The target is a transposase: MEEKYLYQLAEFVLPGDVLHYFSIVNIESNSSLLRIYLDEKMEKELSDDLHFESKGFMAAVEVTDFPIRDHKVILVLRRRRWVDIRTGKSFSLPLQIDITASGVRYSKEFGAFLKETYGDIPSDLPYT

The starting nanobody, numbered sequentially along its chain: EVQLVESGGGLVQAGGSLRLSCAASGSISSIVITRWYRQAPGKQRELVASISSDGETYYVDSVKGRFTISRDNAENTLYLQMNSLKPEDTAVYYCWDLREGGLYVRYWGQGTQVTVSS

Computed backbone of the complex, before any changes:
Amino acid sequence: MEEKYLYQLAEFVLPGDVLHYFSIVNIESNSSLLRIYLDEKMEKELSDDLHFESKGFMAAVEVTDFPIRDHKVILVLRRRRWVDIRTGKSFSLPLQIDITASGVRYSKEFGAFLKETYGDIPSDLPYT
Amino acid sequence: EVQLVESGGGLVQAGGSLRLSCAASGSISSIVITRWYRQAPGKQRELVASISSDGETYYVDSVKGRFTISRDNAENTLYLQMNSLKPEDTAVYYCWDLREGGLYVRYWGQGTQVTVSS
């Protein structure tokens, strides 16, 4: 009941559709920083038979998103690693969403805001 | 990019038959495995049948002996022959591809409705 509304709020404040494909597995914070750890959900269709085996996660990628109140927000994303048992080939599925702005480590929405506001995406983020 | 389009759904009486088709188009890459899924109202989407690139098939117990999955590689079309249909087979049926052309990429069809009346 309360968890349902907390999920809805998180879905609203995080980049579009990220919680559709990723689960929050940890949150770390201090006085000025919020790190949100997001692991790619287990792809049910890949686990439906013995054709594929889950082999952990790829290296984490950090993405800067809009600040939440007085905190800088870093999303720490890990994508799942799969193995095709028949060939031994290792792979990850391409993301169905475009989380980052092109060529930078900002969320798509935040990168667009920064570009509109400052005319470019700064290397060091201003906070309000 | 691959596009999947299902067809062949409709209304049928219990005990009847339907054949579903899933046509693949676009930048056709090699098949790793293709599948039919279904989703009944208020239920989670479930696997129905699959066929791998080498022709190995799998069926869930509830459809074994009644459904047959097949492929026409020349036409890039996946089929599901559904015989002895039951009201509990009523669902939206989706095709699903996992293809490999350097990277593994999954594709979903839009779905086709199958309704089995008693």

All structures and binding effects here are computed predictions, not experimental findings.

## Trial 1: R35H, Y104F, R106N

Problem: The starting binder, our current lead, has no reliable pose, so its contacts are unknown. Is binding predicted to be tighter or looser with R35H in CDR1 plus Y104F and R106N in CDR3?

Solution: Looser. Two positive charges and a hydroxyl are gone, but the pose remains too uncertain to say which matters.

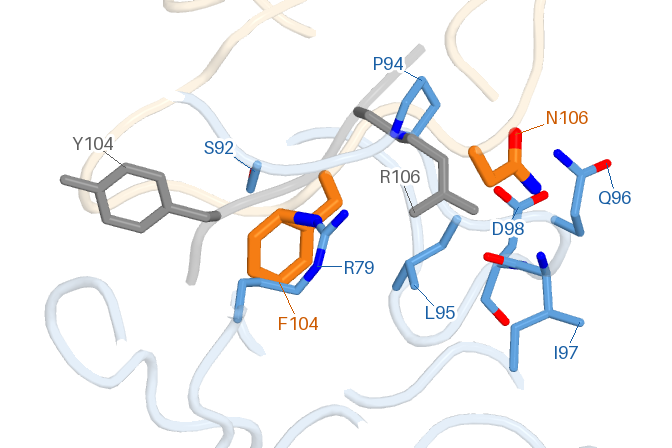
Y104F and R106N near target residues S92, P94 and Q96, with the old binder laid onto the new pose; old side chains are gray, new ones orange and the target's blue. The close-ups each come from a single predicted structure, whose polar contacts are dashed; the discussion ignores those that don't recur across predictions.

## Trial 2: L98M, Y104L, V105I

Problem: Do L98M, Y104L and V105I, all in CDR3, impair predicted binding?

Solution: Yes. These hydrophobic replacements yield no dependable pose, and the cause is unclear.

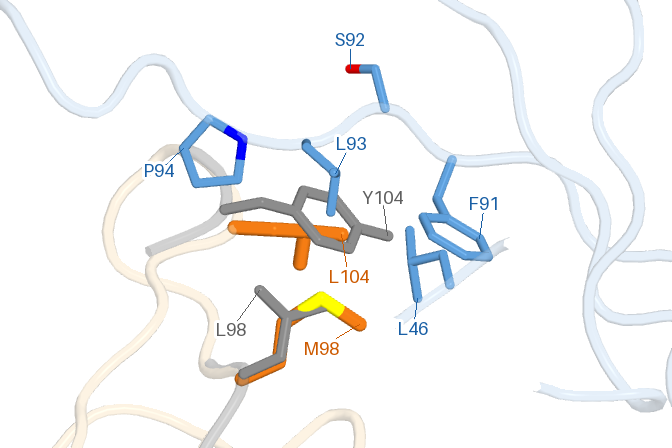
Y104L and L98M near target residues L46, F91 and L93, with the old binder laid onto the new pose.

## Trial 3: Y104Q

Problem: Y104Q alone trades an aromatic ring for a polar amide. Would the model prefer it to the current lead?

Solution: No, the lead is predicted to bind better. Tyrosine seems useful here, though no contacts can be trusted yet.

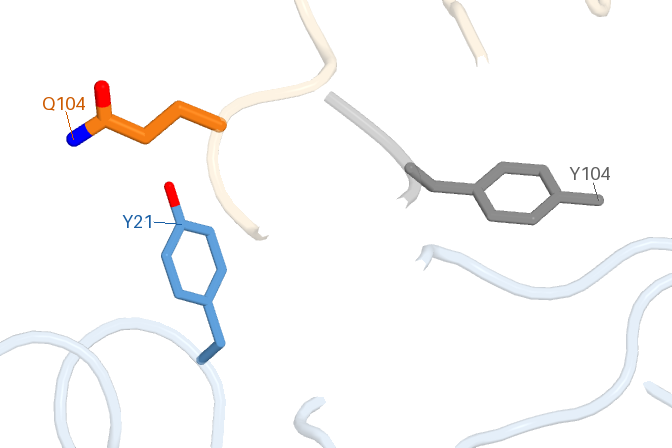
Y104Q near target Y21, with the old binder laid onto the new pose.

## Trial 4: Y104R

Problem: Briefly, what does a positive charge from Y104R do to predicted binding?

Solution: It impairs it. With the pose still unresolved, we can infer only that arginine is another poor substitute for tyrosine.

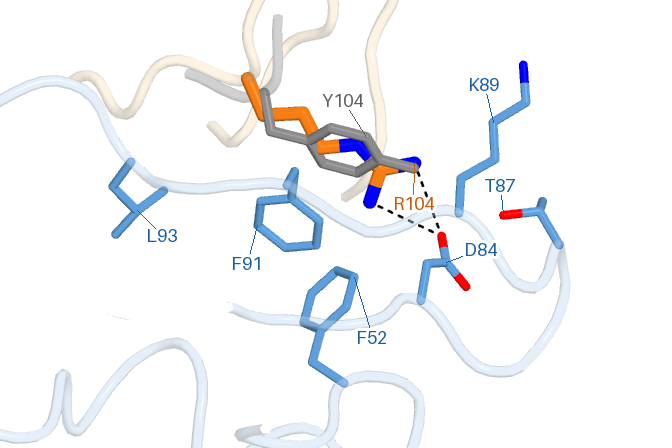
Y104R near target residues D84, K89 and F91.

## Trial 5: R35S

Problem: R35S shrinks a charged CDR1 side chain. Should we expect it to keep, gain or lose binding?

Solution: It likely keeps about the same binding, still without a settled pose. The starting design remains the lead.

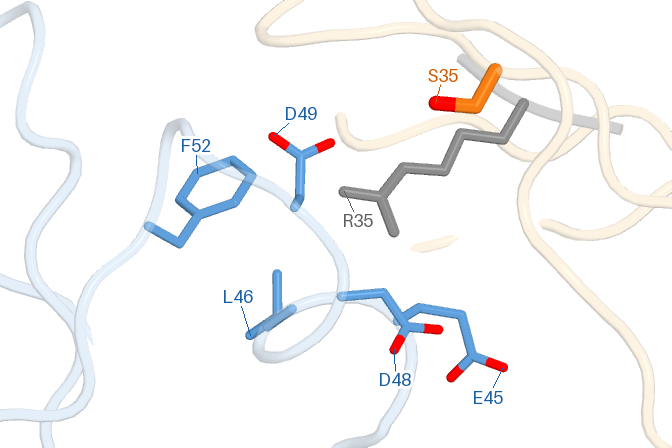
R35S near target residues E45, D48 and D49.

## Trial 6: D54W, R106L

Problem: D54W in CDR2 and R106L in CDR3 swap charges for hydrophobic groups. Is this a stronger predicted binder?

Solution: No, weaker. No credible pose emerges to explain why.

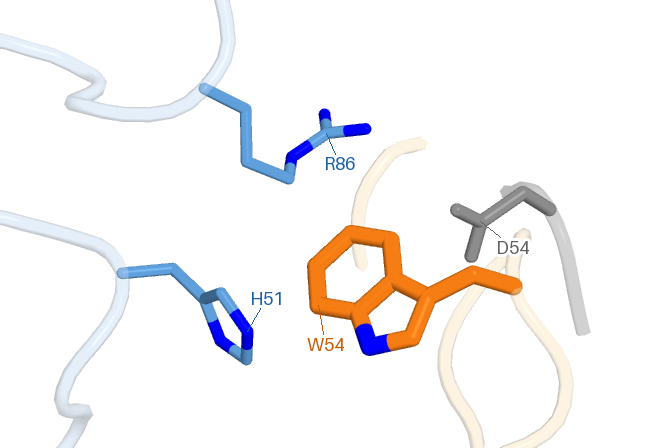
D54W near target residues H51 and R86.

## Trial 7: S52D, L98I, L103K

Problem: Is modelled binding tighter or looser with S52D in CDR2 plus L98I and L103K in CDR3?

Solution: Much tighter, and all three mutations enter the new lead, which has a well-defined pose. Binder D52 forms a salt bridge with target R86, and hydrogen-bonds to and rests against target H51. Binder I98 nestles against the target's hydrophobic L46, F52 and L93, while K103 makes no lasting contact. Charge pairing and nonpolar packing plausibly anchor the binder, but their contributions cannot be separated.

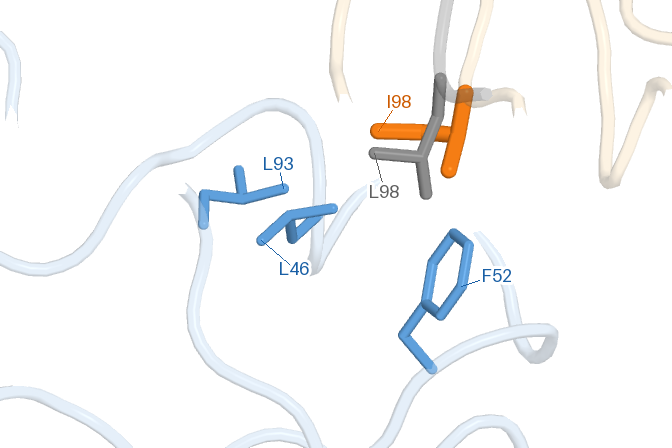
L98I near target residues L46, F52 and L93.

## Trial 8: Y104W

Problem: In the current lead, Y104 hydrogen-bonds to target D84 and lies against D84, K89 and F91. Does Y104W impair predicted binding?

Solution: Yes, severely, and the pose becomes unreliable. Tryptophan is bulkier and lacks the hydroxyl, so it probably cannot reproduce tyrosine's combination of fit and hydrogen bonding.

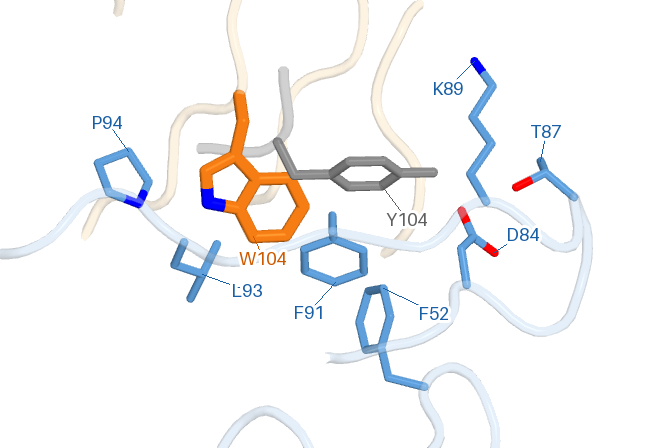
Y104W near target residues D84, K89 and F91, with the variant laid onto the earlier design's pose.

## Trial 9: I33V, V105N

Problem: Binder I33 in CDR1 sits against target H51 and F52, while V105 in CDR3 only grazes target L93. Would the model prefer I33V with V105N over the current lead?

Solution: Yes, it is predicted to bind better, and both mutations are kept. The smaller V33 retains both partners, N105 meets target P94, and binder R106 gains a hydrogen bond to the P94 backbone. CDR3 may sit more snugly, though neither mutation is tested alone.

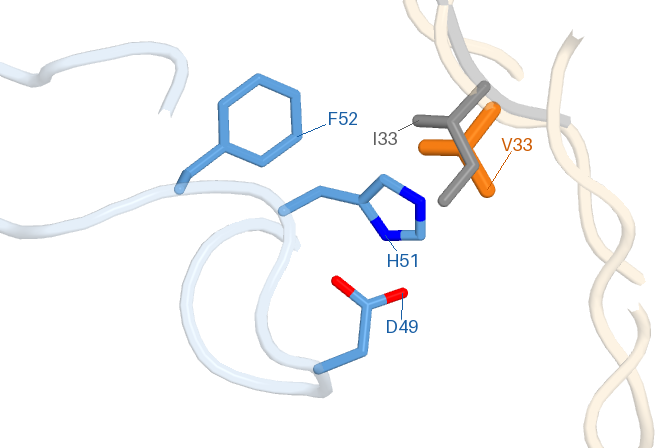
I33V near target residues D49, H51 and F52.

## Trial 10: S53N, Y104F, N105L

Problem: Binder S53 in CDR2 hydrogen-bonds to target R86, Y104 now hydrogen-bonds to both D84 and T87, and N105 touches P94. In brief, how do S53N, Y104F and N105L affect predicted binding?

Solution: They impair it greatly, leaving no trustworthy pose. Phenylalanine keeps the ring but cannot make tyrosine's side-chain hydrogen bonds. That is one plausible cause, though the other mutations may contribute.

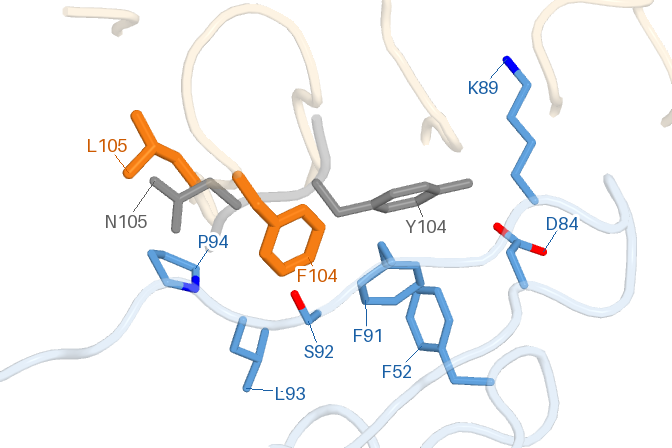
Y104F and N105L near target residues D84, F91 and P94.

## Trial 11: V32L, R106A

Problem: Binder V32 in CDR1 leans on target F52. Binder R106 pairs with target E43, lies along L93 and Q96, and bonds to the P94 backbone. Are V32L and R106A expected to keep, gain or lose binding?

Solution: They likely lose a great deal, and the pose is no longer dependable. Alanine has neither arginine's charge nor its reach, and leucine may crowd target F52. Either could be responsible.

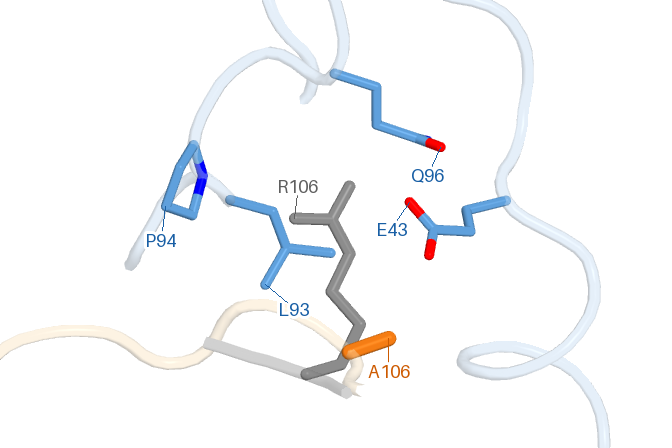
R106A near target residues E43, L93, P94 and Q96, with the variant laid onto the earlier design's pose.

## Trial 12: R35K

Problem: Binder R35 forms salt bridges with target D48 and D49 and a hydrogen bond to the E45 backbone. Is the R35K variant a stronger predicted binder than the current lead?

Solution: Yes, stronger, and it becomes the lead. K35 gives up D48 but keeps the other two contacts. Elsewhere, the backbone of binder V32 gains a hydrogen bond to target R86, and binder W96 meets target L46. The slimmer lysine may let its neighbours settle closer while still complementing this acidic patch.

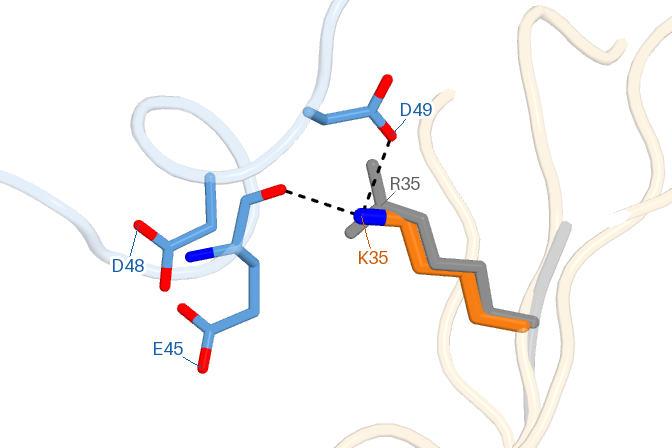
R35K near target residues E45, D48 and D49.

## Trial 13: W96F, Y104W

Problem: Binder W96 in CDR3 covers target E45 and L46, while Y104 has its ring contacts and hydrogen bonds to target D84 and T87. Is predicted binding tighter or looser after W96F and Y104W?

Solution: Far looser. The smaller F96 loses L46. W104 still lies against D84, K89 and F91 but makes neither hydrogen bond, and the link from binder V32 to target R86 disappears. New contacts from binder K35 and Y37 to target D48 do not compensate. As in trial 8, an aromatic ring alone seems insufficient at 104, though W96F may add to the loss.

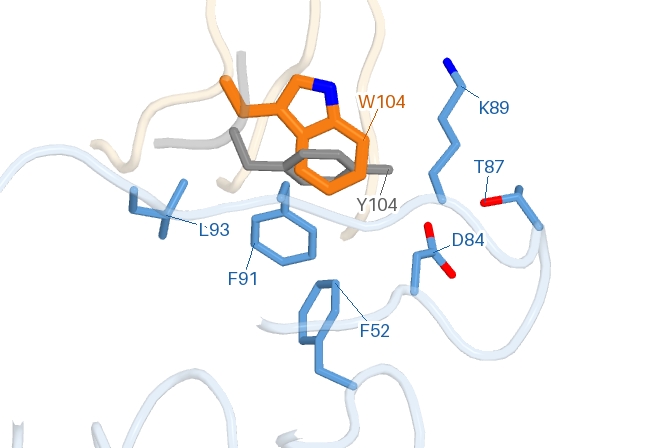
Y104W near target residues D84, T87, K89 and F91.

## Trial 14: V32I, D52T, N105P

Problem: Binder V32 contacts target F52 and R86, D52 engages H51 and R86, and N105 touches P94. Do V32I, D52T and N105P impair modelled binding?

Solution: Yes, sharply, and no clear pose survives. Threonine cannot form the salt bridge to R86, proline may distort CDR3, and isoleucine adds bulk beside target F52. The blame cannot be divided.

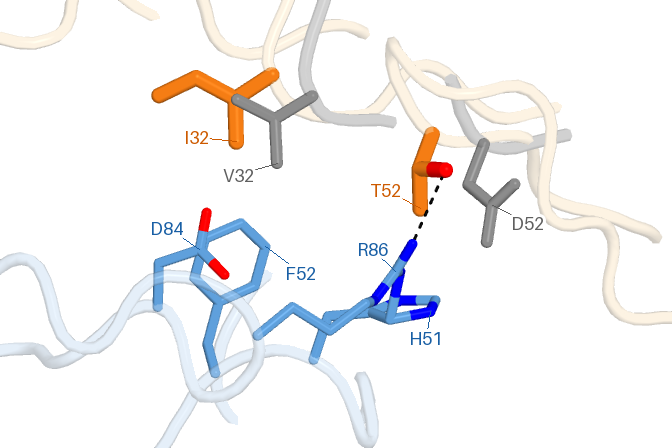
D52T and V32I near target residues H51, F52 and R86.

## Trial 15: Y104R, N105L

Problem: Binder Y104 is held by target D84, T87, K89 and F91, with N105 against P94. Would the model favor Y104R with N105L over the current lead?

Solution: No, the lead is predicted to bind far better, and the variant's pose is uncertain. Arginine might have paired with target D84, but it removes the ring and could be repelled by K89. This fits trial 4, although N105L may also hurt.

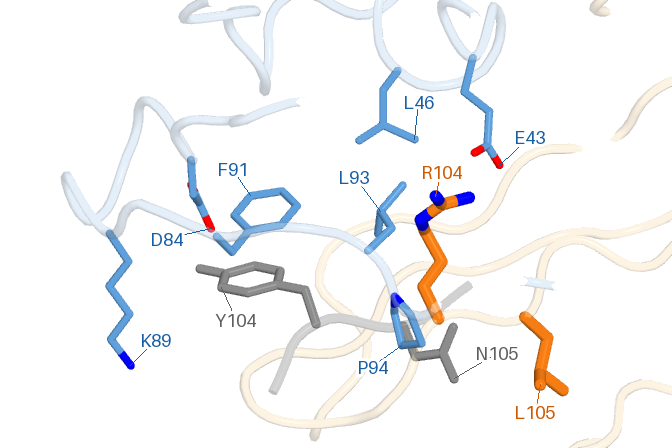
Y104R and N105L near target residues D84, K89, F91 and P94, with the variant laid onto the earlier design's pose.

## Trial 16: D54L

Problem: Binder D54 forms a salt bridge with target R86. In short, what does D54L do to predicted binding?

Solution: Essentially nothing, so the lead keeps D54. L54 only brushes R86. The bridge may be dispensable because binder D52, S53 and V32 also engage that arginine in the lead.

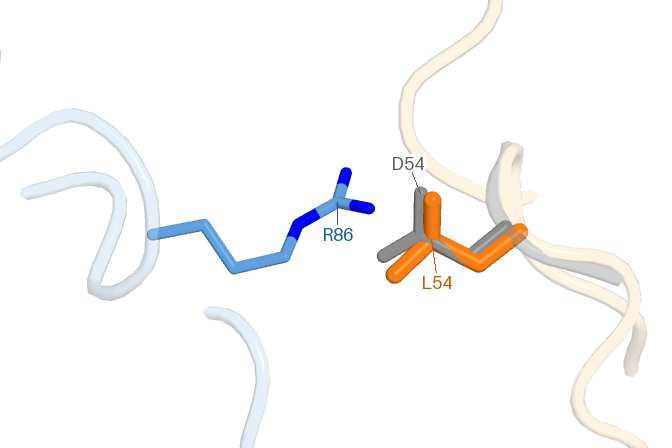
D54L near target R86.

## What the predictions favor

The best design comes from trial 12 and carries I33V, R35K, S52D, L98I, L103K and V105N. It is predicted to bind far better than the start, with moderate confidence in its interface.

Its sequence: EVQLVESGGGLVQAGGSLRLSCAASGSISSIVVTKWYRQAPGKQRELVASIDSDGETYYVDSVKGRFTISRDNAENTLYLQMNSLKPEDTAVYYCWDIREGGKYNRYWGQGTQVTVSS

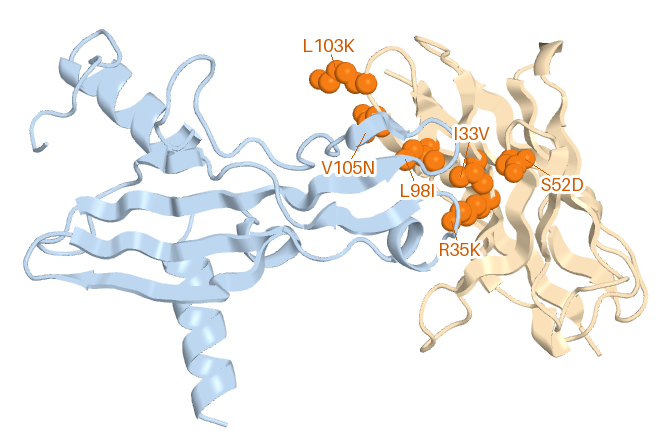
The final complex, with the target pale blue, the binder pale orange and side chains that differ from the start as orange spheres.

The predictions favor a hydrophobic centre bordered by matched charges. Binder V32, V33 and I98 gather around target F52, with I98 also reaching L46 and F91. W96 and the framework's Y37 and W108 rest on the target helix at E45.

Around that centre, the model favors lysine at binder 35 for target D49, aspartate at 52 for H51 and R86, and arginine at 106 for E43 and the P94 backbone. Binder S53 bonds to target R86, E100 pairs with K89, and N105 sits against P94. The charge at 54 appears optional.

The most consistent preference is tyrosine at binder 104, offering a ring for target K89 and F91 and a hydroxyl for D84 and T87. Every variant replacing it fares worse. The predictions also caution against enlarging V32, shrinking W96, removing the charge at 52 or 106, and placing leucine or proline at 105, though those changes were tried only alongside others.